A lone arginine stands out among the methionines and acidic residues along one helical stretch of the target, the co-chaperone protein HscB homolog from Pseudoalteromonas atlantica. The binder is a nanobody, with variable loops CDR1, CDR2 and CDR3.

Target sequence: MNYFALFNLTPSFDVDKAALAATYQQLQKLTHPDRFATASERDKLIALQKNAQVNDGYQVLKTPLSRAEHMLELRGVELQHEQKTMQDGAFLMQQMEWREQLDDAQHASDPLTALESLDDEVAADIKRLLSELGGFLEQSDDAANENAANLVRKLKFLFKLRHEIEIKEDALSDF

Starting nanobody: QVQLVESGGGLVQPGGSLRLSCAASGFTFSDYIMTWVRQAPGKGPEWIAVINGDGVDHRTDSTKGRFTISRDNAKNTLYLQMTSLKPEDTALYYCAKYDLEPQRIDYRGPGTQVTVSS

Here is the predicted structure of the unmutated complex.
Amino acid sequence: MNYFALFNLTPSFDVDKAALAATYQQLQKLTHPDRFATASERDKLIALQKNAQVNDGYQVLKTPLSRAEHMLELRGVELQHEQKTMQDGAFLMQQMEWREQLDDAQHASDPLTALESLDDEVAADIKRLLSELGGFLEQSDDAANENAANLVRKLKFLFKLRHEIEIKEDALSDF
Amino acid sequence: QVQLVESGGGLVQPGGSLRLSCAASGFTFSDYIMTWVRQAPGKGPEWIAVINGDGVDHRTDSTKGRFTISRDNAKNTLYLQMTSLKPEDTALYYCAKYDLEPQRIDYRGPGTQVTVSS
């Protein structure tokens, strides 16, 4: 399924979030089961299927990472096998260092400040990688698509790390 | 029962060379990222080098050009070739098995001491 086509969009990494949300609301109204209450059972089933596709498409298109994954998927680029075969040793070293900082943060003189500083570093790297990802997706030749796939794999690790930082911040803020 | 056993450390003069080995057992060695870490007296651990199952590696700037990480998957052995050793390289050197999920050191060896002194 091409979710850009479902939303009447040309595939692009840059998407106007407000326009996307407005289109989603319009498509939801047009496919909502209540509009087909008196239709045939076949037409009700078709409406339910379209409504589910609209919901799935919105979830995919609304965040940069899932949008990029979908763009690469439409181009036939494989995104599997990233875990045990990570090919960027510098990235792995940086991840090891950040994970050590996360594990040690509770022993710092000011643990919440240590976590904020770590999150700021990770967020800055995510911003840089998202910018590079947009550039490669725009070029869309085979080499650029392979580079985009590698950036998507790295971004998955970074978003996971940010989530773990958030969990630790929440734990330290509890009574 | 994961085991990592380091060897090859010792006393060496400045400018000298050593080859550290890490014998691994209890897991499918070729599936895992391996790393060398050192800890000097009174300092925290320092990540030196990392290598994936396919032999792609990275080294820190402080040891770049002097240390080479390698692995022999058929022998379940990790290596660190050290050259042009300096007194500041004096430390306990240990190997570690790194899991990408959950992205942490899973297991480390007891280490081997490297002492660089006149």

Residues are numbered sequentially along each chain, not by an antibody scheme, and every mutation is in the binder. All structures and binding effects here are computed rather than measured, so they may be mistaken.

## Step 1: Y98→T

The starting nanobody has no reliable placement on the target. What does Y98→T in CDR3 do?

It is predicted to leave binding about the same. The placement is still uncertain, and the starting design remains the running best.

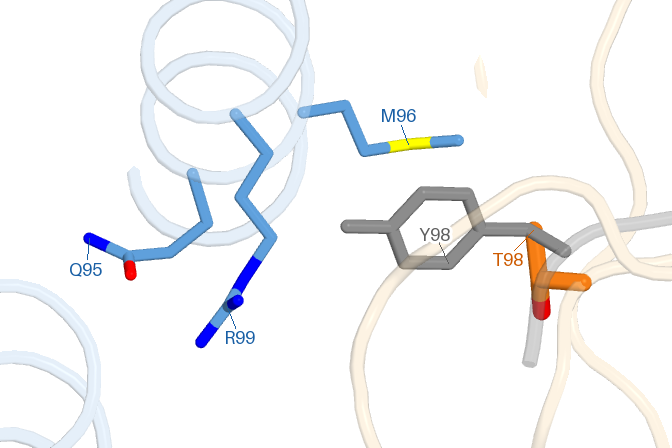
Y98→T, with the old side chain gray, the new one orange, and target Q95, M96 and R99 blue. The close-ups each come from a single predicted structure, whose polar contacts are dashed; the text counts only contacts that most of the models share.

## Step 2: H58→Y and R104→L

Neither H58 in CDR2 nor R104 in CDR3 has dependable contacts. What follows from combining H58→Y and R104→L?

Predicted binding stays equally poor. No clear interface emerges, and neither mutation is kept.

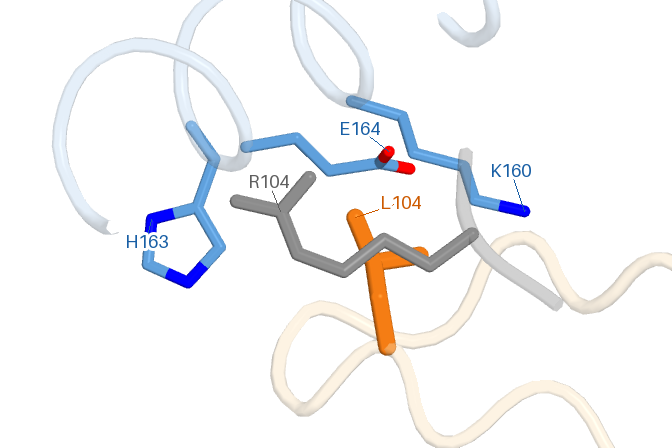
R104→L near target K160, H163 and E164, with the old binder overlaid on the new pose.

## Step 3: V50→N

How does V50→N, which makes a CDR2 residue with no settled partner polar, affect the design?

It is predicted to make no difference. The nanobody still lacks a definite position, so valine stays.

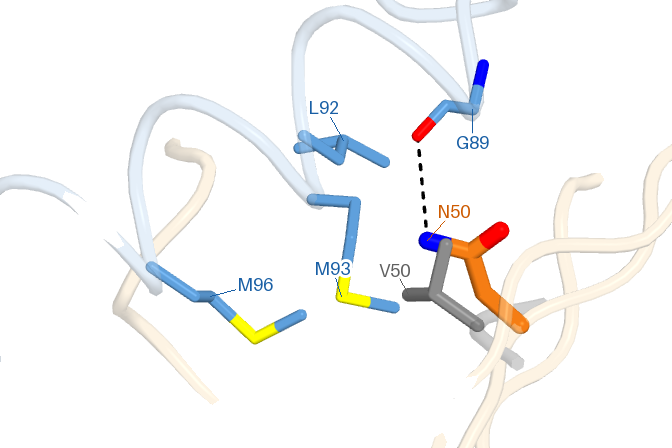
V50→N beside target G89, L92, M93 and M96.

## Step 4: P102→R

P102 in CDR3 likewise has no assignable contacts. What happens with P102→R?

The mutation is predicted to boost binding and gives a new running best. The nanobody now adopts a defined pose, although R102 makes no consistent target contact. Contacts do not explain the gain; perhaps removing proline's rigid ring lets the loop take a more suitable shape.

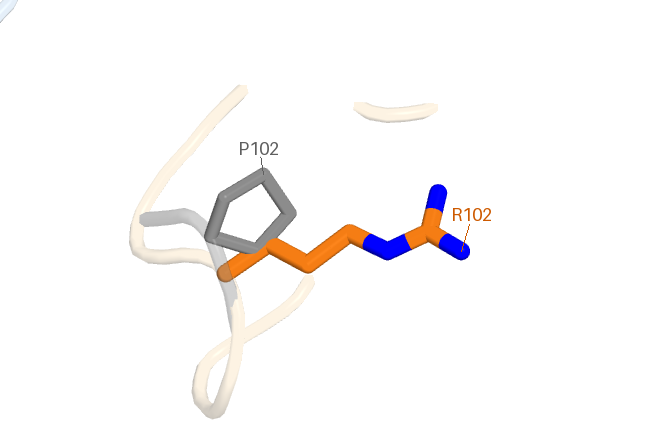
P102→R, with no target residue near enough to be drawn.

## Step 5: H58→W

H58 now rests against target G89, A90 and M93. What does the larger ring of H58→W do?

It is predicted to destabilize the complex severely and is dropped. The defined pose disappears, possibly because tryptophan is too bulky to lie so close to the helix.

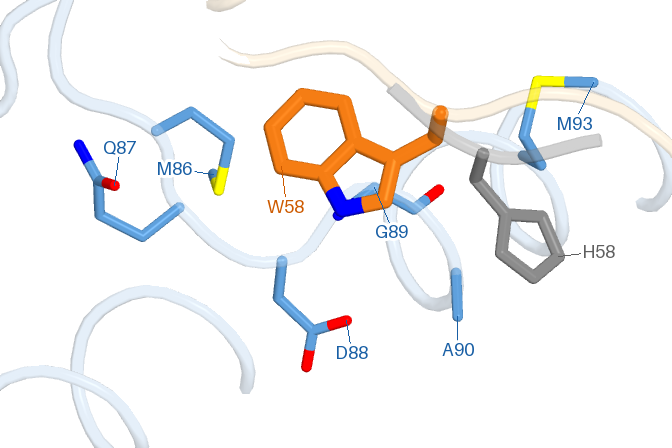
H58→W near target G89, A90 and M93 and the preceding loop.

## Step 6: Q103→V

Binder Q103, in CDR3, hydrogen-bonds to target R99 and lies against R99 and F157. How does Q103→V fare?

Binding is predicted to diminish sharply, so glutamine stays. The placement becomes uncertain again, suggesting that short, branched valine cannot replace glutamine's reach or polar tip.

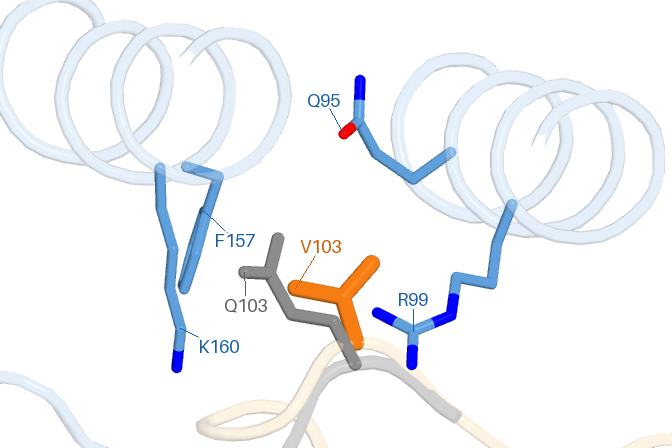
Q103→V among target Q95, R99, F157 and K160.

## Step 7: H58→L

What if H58→L puts an aliphatic side chain where histidine meets target G89, A90 and M93?

This is predicted to be harmless, but the running best is unchanged. L58 touches only G89, while binder D31 gains a salt bridge to target K84. Gains and losses may roughly cancel.

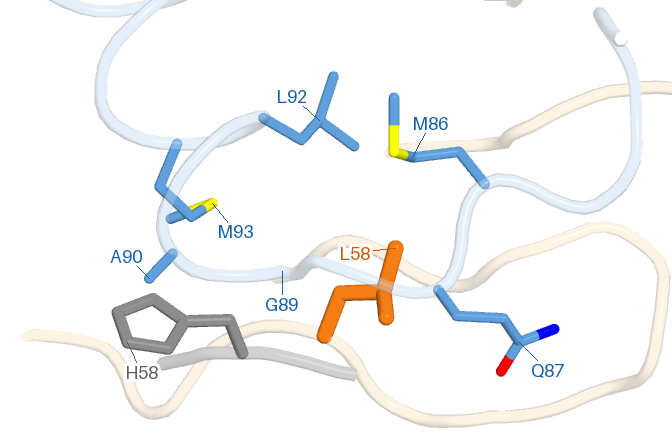
H58→L beside target G89, A90, L92 and M93.

## Step 8: N52→Y

N52 in CDR2 hydrogen-bonds to the backbone of target M86. What comes of N52→Y?

It is predicted to stabilize the complex and is carried forward. Y52 keeps the bond and adds packing against target M86, Q87 and L92. Tyrosine probably suits this loop by offering a broad ring together with a hydrogen-bonding group.

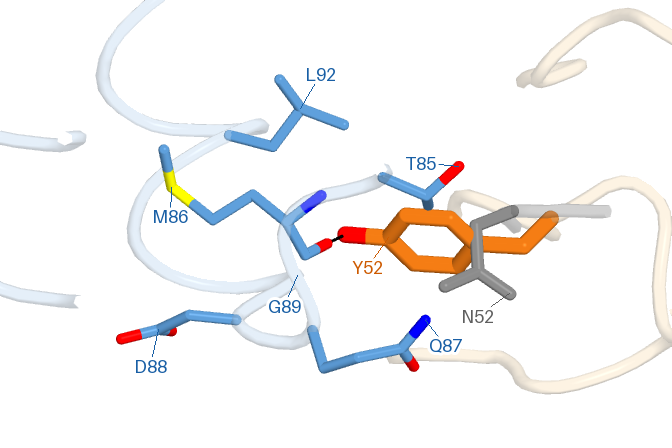
N52→Y along target residues T85 to G89 and L92.

## Step 9: D57→N and Y98→T

D57 in CDR2 has no regular target partner, while binder Y98 touches target L92 and M96. What do D57→N and Y98→T do together?

They are predicted to be slightly helpful, and both join the running best. N57 still has no steady contact, T98 retains M96, and binder L100 and Q103 now meet target L92. The smaller threonine may let CDR3 repack, but neither mutation can be credited alone.

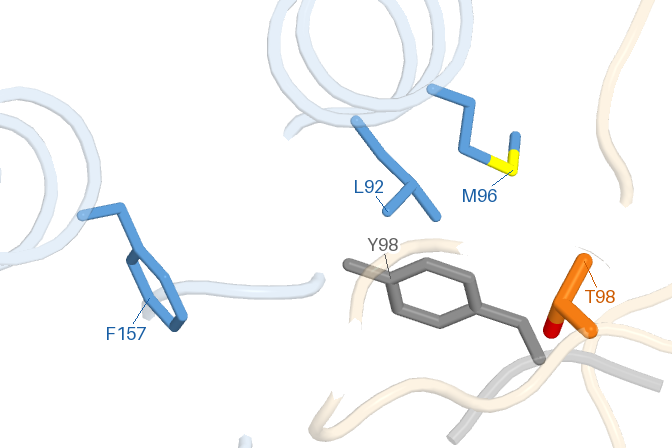
Y98→T near target L92, M96 and F157.

## Step 10: H58→W

In this updated design, H58 still contacts target G89, A90 and M93. How does H58→W fare here?

Once more it is predicted to be very harmful and is discarded. W58 touches the same residues, so its own contacts do not explain the drop. Binder L100 and Q103 lose target L92, hinting that the bulk shifts the nanobody.

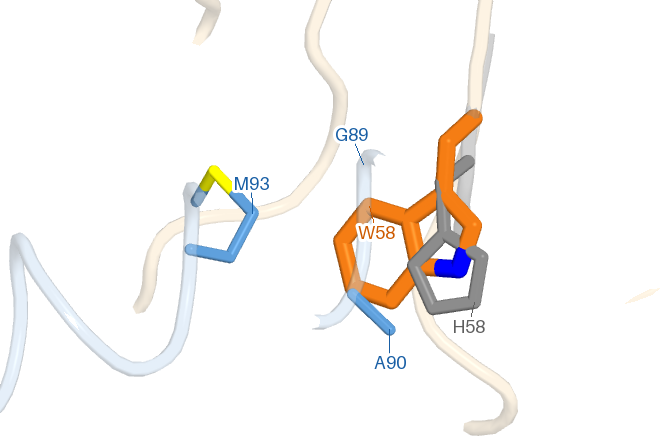
H58→W against target G89, A90 and M93.

## Step 11: Q103→A

Binder Q103 now lies against target L92, Q95 and F157. What is the effect of trimming it with Q103→A?

It is predicted, with some doubt, to diminish binding and is not kept. Alanine only grazes target L92, Q95, M96 and R99. As with valine, the side chain may be too short to fill the space.

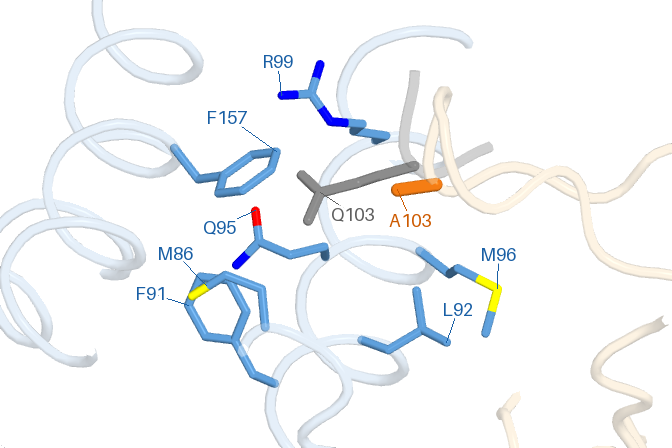
Q103→A amid target L92, Q95, M96, R99 and F157.

## Step 12: L100→W and R104→Q

In CDR3, L100 touches target L92. Binder R104 lies against target R99, despite their like charges, and forms salt bridges with target D103 and E164. What do L100→W and R104→Q bring?

Together they are predicted to destabilize the complex greatly, and both are dropped. W100 contacts target T85, M86, L92 and F157, while Q104 keeps R99 but loses the salt bridges. The lost charge may outweigh the added packing, though the two effects cannot be separated here.

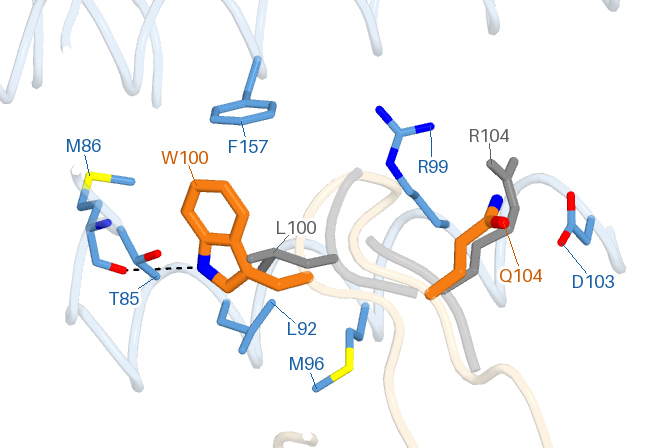
L100→W and R104→Q with target M86, L92, R99, D103 and F157.

## Step 13: E101→Y

E101 in CDR3 only brushes target K160. Does E101→Y matter?

It is predicted to be harmful, so glutamate remains. Y101 hydrogen-bonds to target Q83, but binder Q103 loses target F157 and binder R104 loses its bridge to target E164. The new bond may come at the cost of displacing the loop.

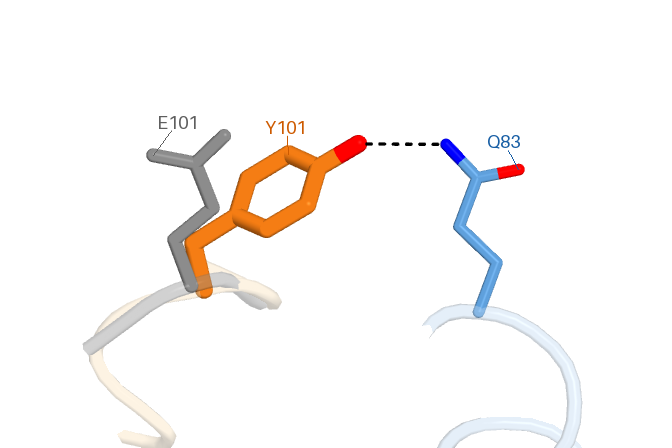
E101→Y beside target Q83.

## Step 14: R104→L

What does R104→L do alone, replacing the arginine that lies against target R99 and pairs with target D103 and E164?

It is predicted to diminish binding greatly and is rejected. Leucine still touches R99 but cannot form salt bridges. Glutamine shares that limitation, so positive charge appears to be what this acidic patch favors.

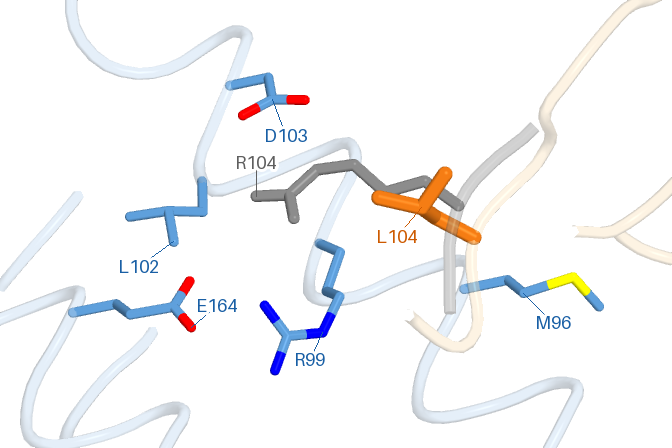
R104→L near target R99, L102, D103 and E164.

## Step 15: L100→M

Binder L100 rests on target L92. How does the more flexible chain of L100→M compare?

The swap is predicted to be harmless, with no clear gain, and the running best keeps leucine. M100 contacts target M86 instead, apparently trading one hydrophobic partner for another.

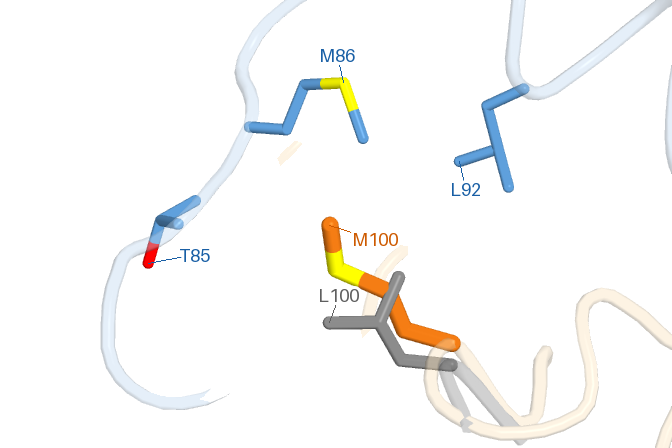
L100→M with target T85, M86 and L92.

## Step 16: Y52→Q

Y52 currently lies against target Q87 and hydrogen-bonds to the backbone of target D88. What results from Y52→Q?

It is predicted to destabilize the complex, so tyrosine stays. Q52 keeps Q87 and bonds to the target's M86 backbone, but other binder residues lose contacts with target L92, M93 and M96. Asparagine and glutamine both offer a backbone bond, so tyrosine's advantage probably lies in its ring.

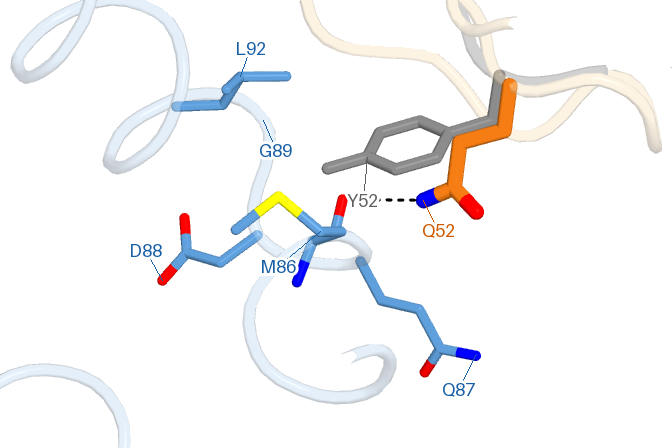
Y52→Q beside target M86, Q87, D88 and G89.

## Step 17: L100→F

What happens when L100→F places an aromatic ring where leucine touches target L92?

It is predicted to boost binding and becomes part of the running best. F100 packs against target F157, while binder Q103 lets go of L92. Pairing aromatic rings plausibly offers something leucine and methionine cannot. Tryptophan also reaches F157, but is tried only alongside R104→Q.

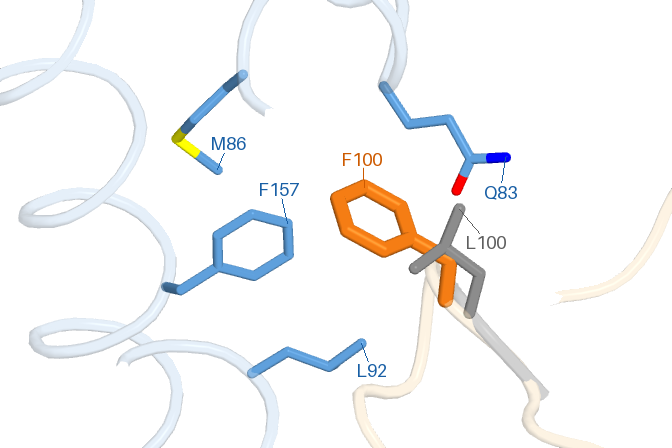
L100→F near target Q83, M86, L92 and F157.

## The resulting design

The overall best design comes from step 17 and carries N52→Y, D57→N, Y98→T, L100→F and P102→R. It is predicted to bind far better than the start, with moderate confidence in the modelled interface.

Final sequence: QVQLVESGGGLVQPGGSLRLSCAASGFTFSDYIMTWVRQAPGKGPEWIAVIYGDGVNHRTDSTKGRFTISRDNAKNTLYLQMTSLKPEDTALYYCAKTDFERQRIDYRGPGTQVTVSS

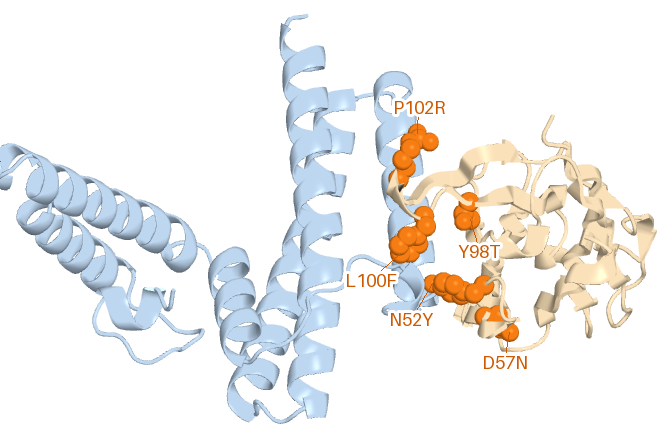
The whole final complex, with the target pale blue, the binder pale orange, and side chains that differ from the start as orange spheres.

## What this target favors

The predictions favor covering the target's methionine-rich helix with snug, largely nonpolar contacts. Binder I33 meets target L92, framework W47 and CDR2 V50 meet target M93, and W47 and T98 meet target M96. Binder position 58 suits a medium-sized histidine or leucine. At the target loop preceding the helix, they favor tyrosine at binder position 52, with binder D54 hydrogen-bonding to target Q87.

In CDR3, they favor phenylalanine at 100 against target F157, arginine over proline at 102, glutamine at 103 reaching target Q95 and F157, and a positive arginine at 104 facing target D103 and E164. They argue against tryptophan at binder position 58, glutamine at 52, tyrosine at 101, valine and probably alanine at 103, and losing the charge at 104.